The antibody Fv in this run covered a histidine-rich stretch of β-strands, the loops beside them and the edge of a helix on an inclusion body protein from Flavobacterium (possibly one domain of it). Every structure and binding verdict here came from computation, not experiment.

Target sequence: MADVIVTLHVDTSKISEKNVDSCSNFGQEPGISNEDFSTLAKVGDTIIWKGVSSSTPETDIVNITKVHHHSGNNVFKEDNMKGHGHPEKVSAAVKKDTNGNHETYTLFFTVYNGEKKRGGQYHIDPKLAINP

Starting Fv: VH: DVQLQESGPSLVKPSQTLSLTCSVTGDSIRRFELSWIRKFPGNRLEYMGYVNYGGNAKYNPSLKSRISITRDTSKNQYYLDLNSVTTEDTATYYCANKKGEYWGQGTLVTVSA VL: DIVLTQSPATLSVTPGNSVSLSCRASQSDSDIAHWYQQKSHESPRLLIKYNTFRESGIPSRFSGSGSGTDFTLSINSVETEDFGMYFCQQEKNGLATFGGGTKLEIK

Structure prediction before any mutation:
């Protein structure tokens, strides 16, 4: 059983509600959108979502505030997994496989430039696939 | 320009199967999860179920084993089958992507002897 | 089983006035609601997703708020084109549930 780390990289100097997808990534290969990014894991793994600033890592904070089940069979214990810590990150144990399919979820995050909150809450809708 | 359009019979007899098609233009259905929703007389909406990116469906428990939602990626179409209909299945039927961003115009299906 | 209770069932308003529509969930574990508008002879239209996010193309006079079991759709300075039905929606295990709706009508 392993920890599967999902790191959201955010250009915290430019992000706004209109440009989330162009100002963020999960480190995926060029040509794969955030919506098409799929995290691979196995039943019994723990997925950990965390955020970092790609533009201003020394001062800016990306909080992962919630992961919300969106489609398919819920592979976690509950529909909403809330963030904890500082910076906030989400940790969720995987309970079920996705039966050979990808499922969508919604990742919510907030951004701070230093101590000042930038904008409101942001979201991205990536995927996951869970093997037995 | 994504567009969804329902098609199928407007009249179905009790005990028969209601079969509808949702045709998608403007994008590949590989990029969608698709829901079927119906509106009863009296403006009540009921979510019937959806089919995910991989073609697997999940259904409202109230419809039990009467419902089947499928797709054909080569035709860019989704299908709804509802078995053993009664007059209580009279409704306007909609297809919509699961996020609710795109809706068909709806098709009224009347179940009557 | 989620039950979404919308209130009031009918809301009469003079254009130019502001209104708030209530949606209450029977369970708190979803914590997220979406809002749809449906005008006469039209399909539903997504207005607000994830409690507060306005869908692209939706006028800024529409806003959403709430969390837990209590959700609100606000319309500032109602326009004549806004009259119709408003539905809240939640999801659990991938399946949606709609509220009974609020009819917004001219006073």
């Amino acid at each position: 059983m392993a920890d599967v780390i999902v790191t959201l990289h955010v250009d915290t100097s430019k992000i706004s509600e209109k440009n989330v997808d162009s100002c963020s990534n999960f480190g995926q290969e060029p040509g794969i959108s955030n919506e098409d990014f799929s995290t691979l894991a196995k039943v019994g793994d723990t997925i950990i979502w965390k955020g970092v600033s790609s533009s201003t890592p020394e001062t800016d904070i990306v909080n992962i505030t919630k992961v919300h089940h969106h489609s398919g069979n819920n592979v976690f214990k509950e529909d909403n997994m809330k963030g904890h810590g500082h910076p906030e990150k989400v940790s969720a144990a995987v309970k079920k496989d996705t039966n050979g399919n990808h499922e969508t979820y919604t990742l919510f995050f907030t951004v701070y430039n230093g101590e000042k909150k930038r904008g409101g809450q942001y979201h991205i809708d990536p995927k996951l696939a869970i093997n037995p | 320009d994504v567009q969804l359009q329902e098609s199928g019979p407007s009249l179905v007899k009790p005990s028969q199967t209601l079969s509808l098609t949702c045709s998608v233009t403007g994008d590949s259905i590989r990029r969608f999860e698709l829901s079927w929703i119906r509106k009863f007389p009296g403006n009540r909406l009921e979510y019937m179920g959806y089919v995910n990116y991989g073609g697997n469906a999940k259904y409202n428990p109230s419809l039990k084993s009467r419902i089947s939602i499928t797709r054909d990626t080569s035709k860019n179409q989704y299908y709804l089958d509802l078995n053993s209909v009664t007059t209580e299945d009279t409704a306007t039927y909609y297809c919509a992507n699961k996020k609710g961003e795109y809706w068909g115009q709806g098709t009224l299906v009347t179940v009557s002897a | 089983d989620i039950v979404l209770t919308q209130s009031p069932a009918t809301l009469s308003v003079t254009p130019g006035n502001s209104v708030s529509l209530s949606c209450r969930a029977s369970q708190s574990d979803s914590d997220i609601a979406h809002w749809y508008q449906q005008k006469s002879h039209e399909s539903p239209r997504l207005l607000i997703k994830y409690n507060t996010f306005r869908e692209s193309g939706i006028p800024s006079r529409f806003s959403g708020s709430g969390s837990g079991t209590d959700f609100t759709l606000s319309i500032n300075s109602v326009e004549t084109e806004d009259f119709g039905m408003y539905f809240c929606q939640q999801e659990k295990n991938g399946l949606a549930t709609f509220g009974g709706g609020t009819k917004l009508e001219i006073k």

Numbering ran sequentially along each chain, without an antibody numbering scheme. The heavy chain lay against the target loops around Gly72 and Asn101, while the light chain covered strand residues including Lys66, His68, Phe108 and His123. Each round mutated the incumbent, the best design so far, and was judged against it.

Round 1 combined heavy K58S with light D31Y. Lys58, in CDR-H2, had hydrogen-bonded to the backbone of target Gly72, and Asp31, in CDR-L1, had formed a salt bridge with target Lys66. Computed binding went down sharply. No reliable pose emerged, so new contacts could not be read. Serine probably lacked the reach, and tyrosine lacked the charge.

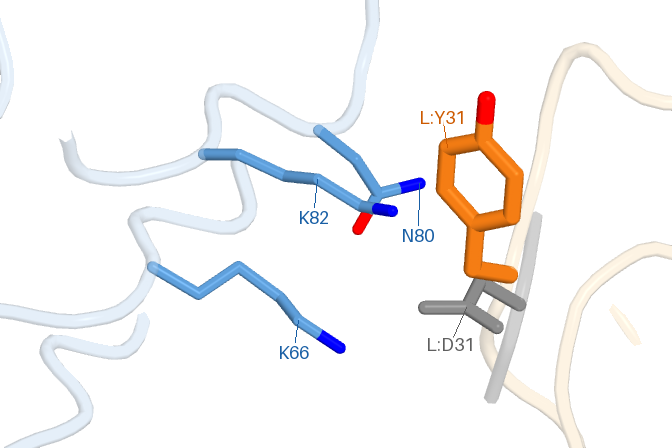
Light D31Y near target Lys66, Asn80 and Lys82, with the old side chain gray, the new one orange and target residues blue. The close-ups each come from a single predicted structure, whose polar contacts are dashed; only those that persist from model to model count as bonds in the text.

Round 2 introduced heavy Y53A and light F53K. The CDR-H2 tyrosine had rested against target Thr104 and Lys127, and the CDR-L2 phenylalanine against target Gln121 and His123. The modelled interaction got much weaker, and the Fv could not be placed with confidence. Removing two broad rings at once plausibly cost too much contact surface.

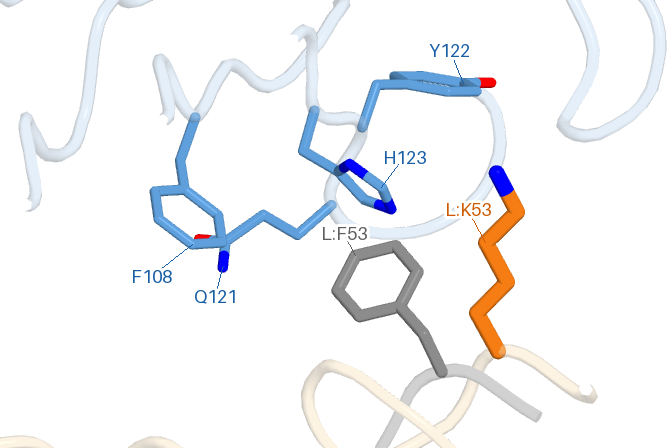
Light F53K with target Phe108, Gln121, Tyr122 and His123.

Round 3 tested light D29S and G94Q. Asp29, in CDR-L1, had bonded through its backbone to target Asn80, while Gly94, in CDR-L3, had grazed target His69 and His70. This variant was far inferior by the score, with no trustworthy pose. A backbone bond can survive substitution, so crowding by glutamine or a change in loop shape seemed possible.

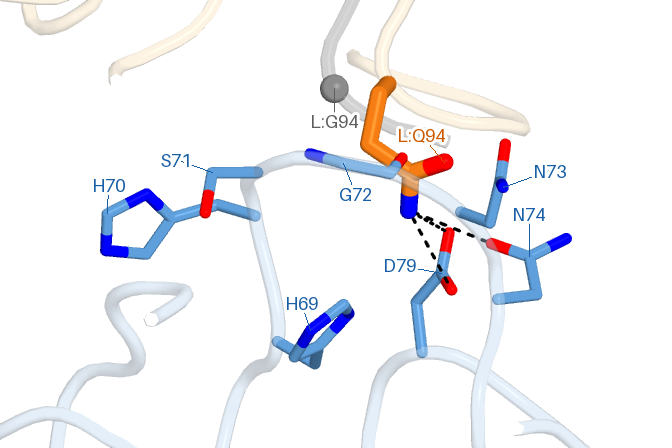
Light G94Q beside target His69 through Asn74 and Asp79.

Round 4 paired heavy E33I with heavy N52R. Glu33, in CDR-H1, had hydrogen-bonded to target Ser71, and Asn52, in CDR-H2, had brushed target Asn101 and His102. The modelled interface deteriorated severely, leaving the pose uncertain. Isoleucine could not supply the side-chain hydrogen bond, and arginine may have been too bulky.

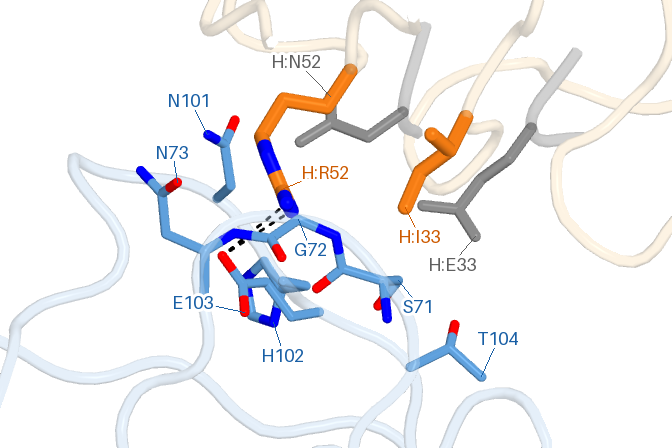
Heavy N52R and E33I near target Ser71, Gly72, Asn101 and His102.

In round 5, heavy K58T replaced the lysine bonded to target Gly72, and light K49T replaced a framework lysine that just reached target His123. The Fv was predicted to bind far more weakly and had no dependable placement. Like serine, threonine was probably too short at heavy 58, although neither was tested alone.

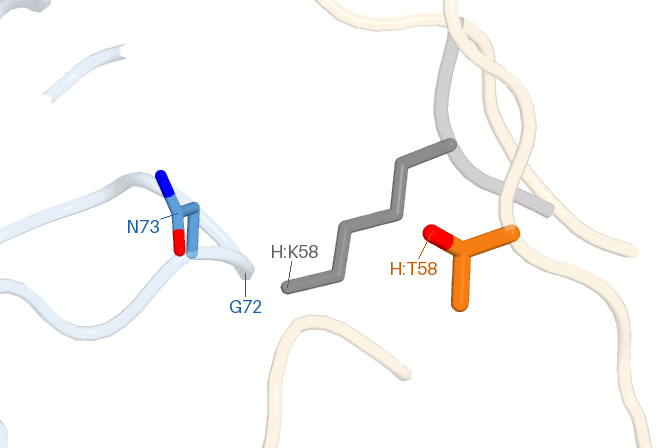
Heavy K58T opposite target Gly72 and Asn73.

Round 6 brought heavy E33G, at the partner of target Ser71, and light G94P, at the glycine skirting target His69 and His70. Computed binding fell steeply, and the complex was poorly defined. Glycine offered no side chain to bond with, while proline may have forced CDR-L3 out of shape.

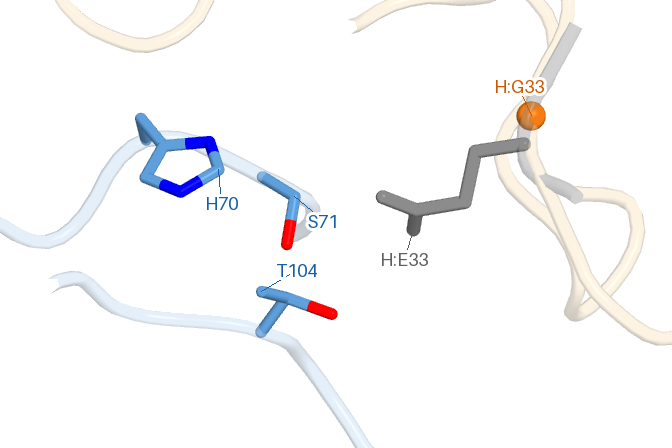
Heavy E33G with target His70, Ser71 and Thr104.

Round 7 joined heavy Y53L, at the ring lying on target Thr104 and Lys127, to light D31S, at the acid facing target Lys66. The modelled interaction became far weaker, without a credible pose. Leucine lacked a flat aromatic face and serine could not form a salt bridge; either loss might have been responsible.

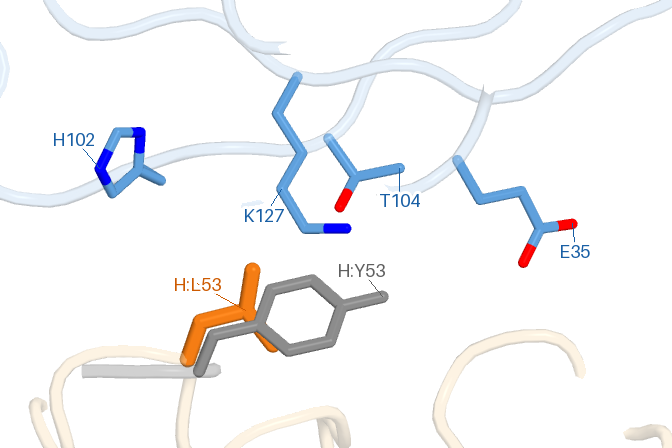
Heavy Y53L among target Glu35, His102, Thr104 and Lys127.

Round 8 made heavy K99Q and light F53M. Lys99, in CDR-H3, had formed salt bridges with target Glu35 and Asp125, and Phe53 had leaned on target Gln121 and His123. By the score, the result was greatly inferior, and its pose was unreliable. Neutralizing a lysine that faced two acids was a plausible cause, though the lost ring could have contributed.

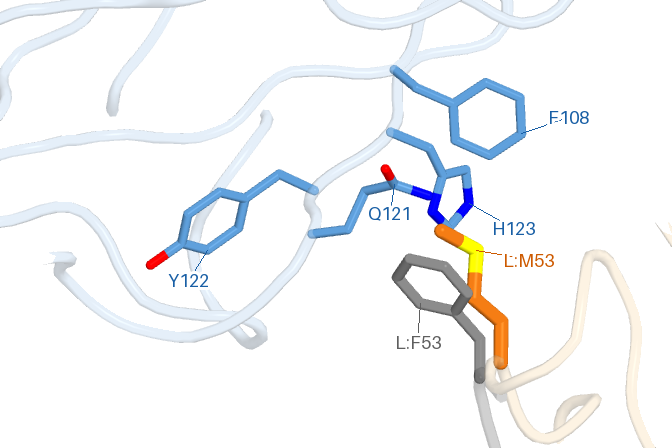
Light F53M beside target Phe108 and Gln121 through His123.

Round 9 carried heavy R31Q and N56R. Arg31, in CDR-H1, had made marginal contact with target Asp36, while Asn56, in CDR-H2, had hydrogen-bonded to target Asn101. The modelled interface deteriorated badly, and no convincing arrangement was found. A long arginine may have fitted poorly where a compact amide had met the target loop.

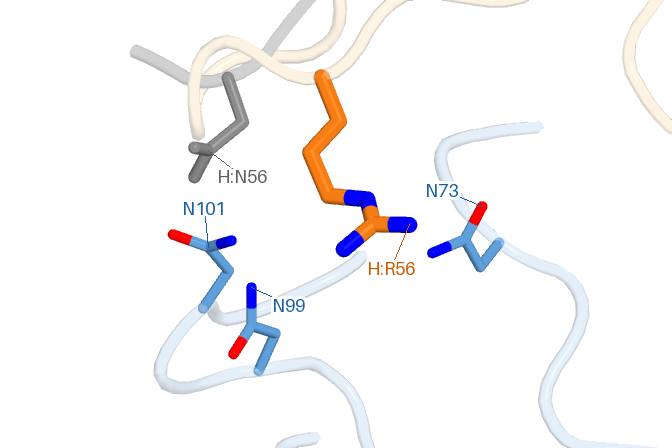
Heavy N56R near target Asn73, Asn99 and Asn101.

Round 10 coupled light D31S with light F53I, replacing the partner of target Lys66 and the ring against target Gln121 and His123. Much weaker binding was predicted, with the pose unresolved. Every variant lacking Asp31 had now fared poorly, suggesting that its charge mattered, but each had carried a second mutation.

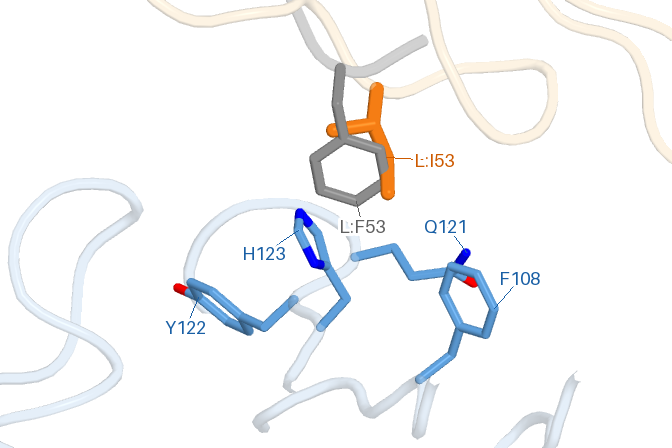
Light F53I with target Phe108, Gln121, Tyr122 and His123.

Round 11 tried light I32D and F53N. Ile32, in CDR-L1, had nestled against target His68 and Phe108, and Phe53 against target Gln121 and His123. Computed binding stayed about level, and the starting design remained the incumbent. Asp32 formed a salt bridge with target Lys66, Asn53 hydrogen-bonded to the backbone of target Gln121, and light Lys49 settled against target His123. These contacts apparently offset the lost nonpolar ones, so a ring at light 53 was not indispensable.

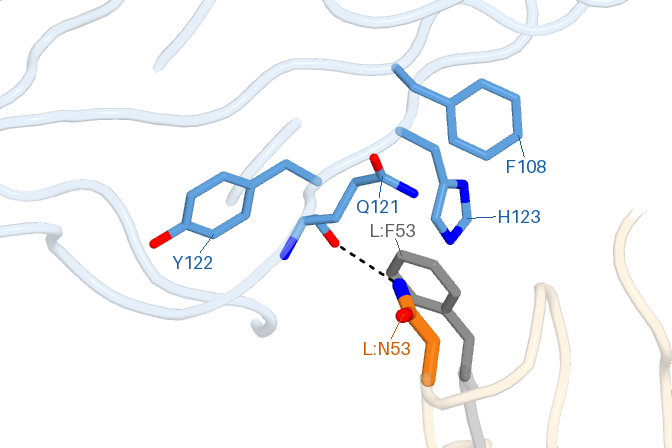
Light F53N facing target Phe108, Gln121, Tyr122 and His123.

Round 12 combined heavy R31I, at the arginine grazing target Asp36, with light N93Y, at a CDR-L3 residue whose backbone bonded to target Asp79. The modelled interaction got weaker. Tyr93 kept that bond, but Ile31 found no consistent partner. Heavy Phe32 gained contact with target His102 and Lys127, while heavy Tyr53 lost its hold on Thr104 and Lys127, perhaps an unfavorable exchange.

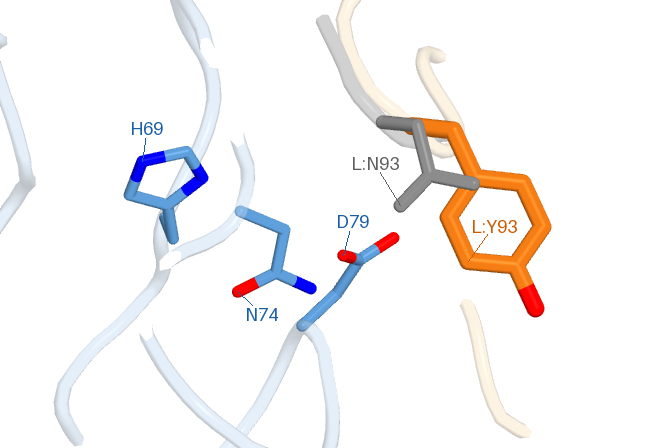
Light N93Y near target His69, Asn74 and Asp79.

Round 13 introduced heavy G54N and light I32L. Gly54, in CDR-H2, had only skimmed target Asn101, whereas Ile32 had sat against target His68 and Phe108. The pair was predicted to bind more tightly and became the incumbent. Asn54 lay against Asn101 and hydrogen-bonded to the backbone of target His102, while Leu32 kept both of isoleucine's partners. The added loop contacts may have outweighed a lost salt bridge between heavy Lys99 and target Glu35, though the leucine could also have helped.

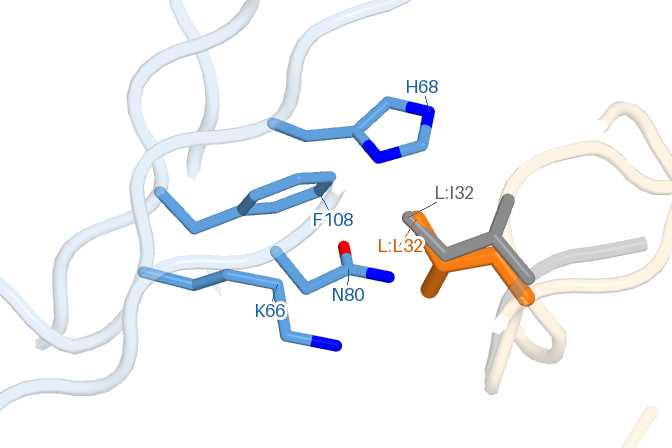
Light I32L with target Lys66, His68, Asn80 and Phe108.

Round 14 tested heavy N52Q and Y53F. In the incumbent, Asn52 had lightly touched target Ser71 and Gly72, and Tyr53 had rested on target Lys127. The modelled interface improved, and both mutations were carried forward. Gln52 hydrogen-bonded to target Asn101, and Phe53 covered Thr104 as well as Lys127. Heavy Tyr50 and Lys98 gained packing against target Ser71 and His70, respectively, and the Glu35 salt bridge returned. Glutamine's extra reach plausibly helped, while the tyrosine hydroxyl appeared dispensable.

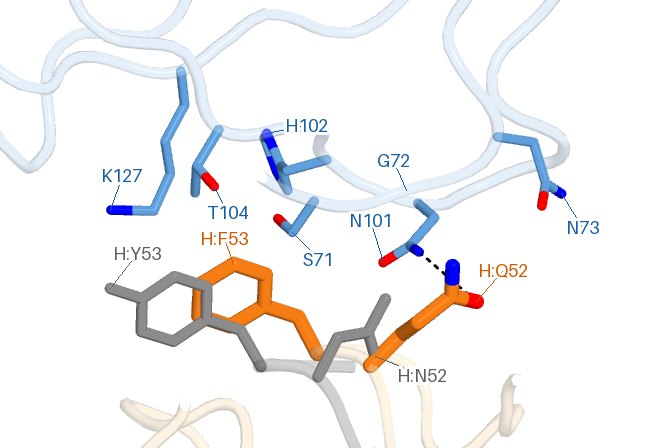
Heavy Y53F and N52Q near target Ser71, Gly72, Asn101, Thr104 and Lys127.

Round 15 paired heavy N54H with light Y50N. Asn54 had lain against target Asn101 and bonded to it through the backbone; Tyr50, in CDR-L2, had hydrogen-bonded to target Thr106 and covered Thr106 and Phe108. Computed binding dropped sharply, so the incumbent stood. His54 contacted target Asn101 and His102 without the hydrogen bond, and Asn50 retained only Phe108. Both sites had lost a bond, and asparagine was probably too small to span tyrosine's patch.

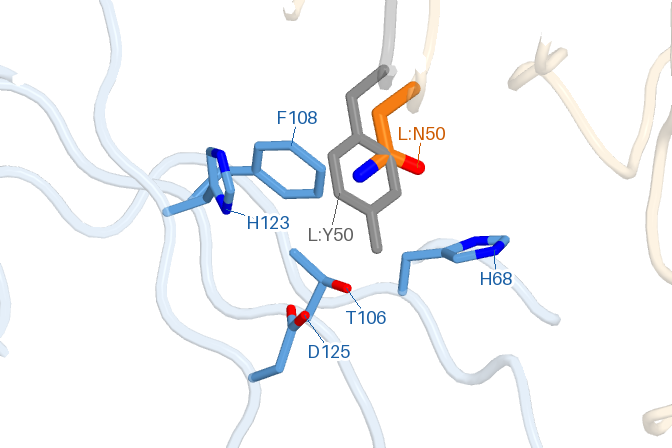
Light Y50N with target His68, Thr106, Phe108, His123 and Asp125.

Round 16 made heavy R30T and Q52M. Arg30, in CDR-H1, had lacked any lasting target contact, while Gln52 had hydrogen-bonded to target Asn101. This design was superior by the score and replaced the incumbent. Met52 fitted against target Gly72 and Asn101, and heavy Phe53 gained a backbone hydrogen bond to Asn101. Flexible, uncharged methionine may have filled the space between the two loops better. Thr30 stayed clear of the target, so contacts could not explain any part it played.

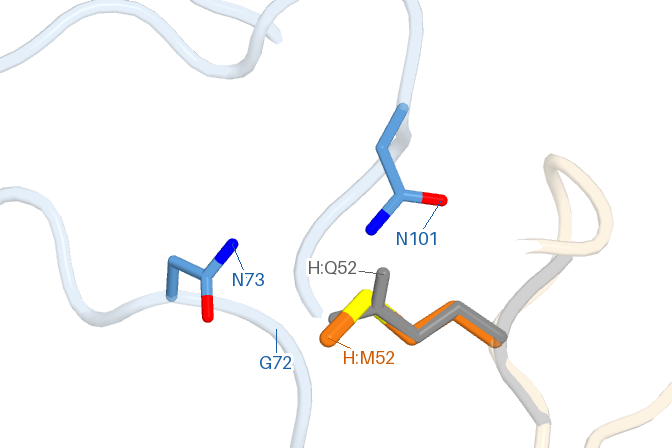
Heavy Q52M beside target Gly72, Asn73 and Asn101.

The round 16 design was the best overall, with a confidently modelled interface and far stronger predicted binding than the start. It carried heavy R30T, N52M (by way of glutamine), Y53F and G54N, plus light I32L.

Final Fv: VH: DVQLQESGPSLVKPSQTLSLTCSVTGDSITRFELSWIRKFPGNRLEYMGYVMFNGNAKYNPSLKSRISITRDTSKNQYYLDLNSVTTEDTATYYCANKKGEYWGQGTLVTVSA VL: DIVLTQSPATLSVTPGNSVSLSCRASQSDSDLAHWYQQKSHESPRLLIKYNTFRESGIPSRFSGSGSGTDFTLSINSVETEDFGMYFCQQEKNGLATFGGGTKLEIK

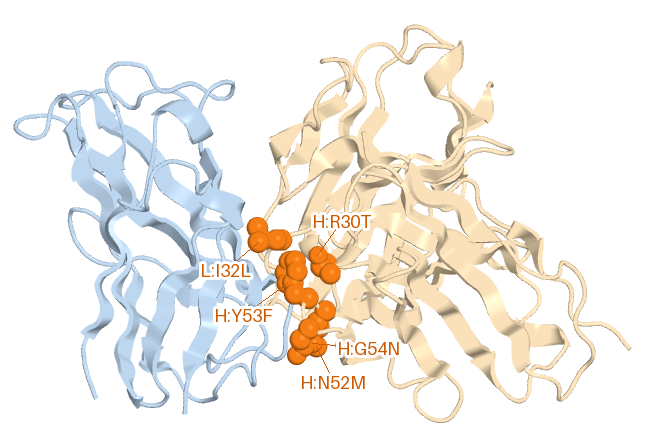
The final complex, with the target pale blue, the binder pale orange and side chains that differ from the start as orange spheres.

Because mutations always came in pairs, preferences at single positions remained inferences. The predictions favored a CDR-H2 fitted closely to the target's Asn101 loop: a long, uncharged side chain at heavy 52, an aromatic ring at 53 over Thr104 and Lys127, and asparagine at 54. They also favored keeping heavy Glu33 for target Ser71, heavy Lys58 for the Gly72 backbone and heavy Lys99 for Glu35.

On the light chain, the predictions favored Asp31 opposite target Lys66, leucine at 32 against His68 and Phe108, and Tyr50 across Thr106 and Phe108. Phenylalanine suited light 53, although asparagine there broke even alongside Asp32. The changes to avoid, judging by the variants they appeared in, were arginine at heavy 52 or 56, replacement of light Gly94, removal of the charged or hydrogen-bonding partners of Lys66, Glu35, Ser71 and Gly72, and loss of the ring at heavy 53 or light 50.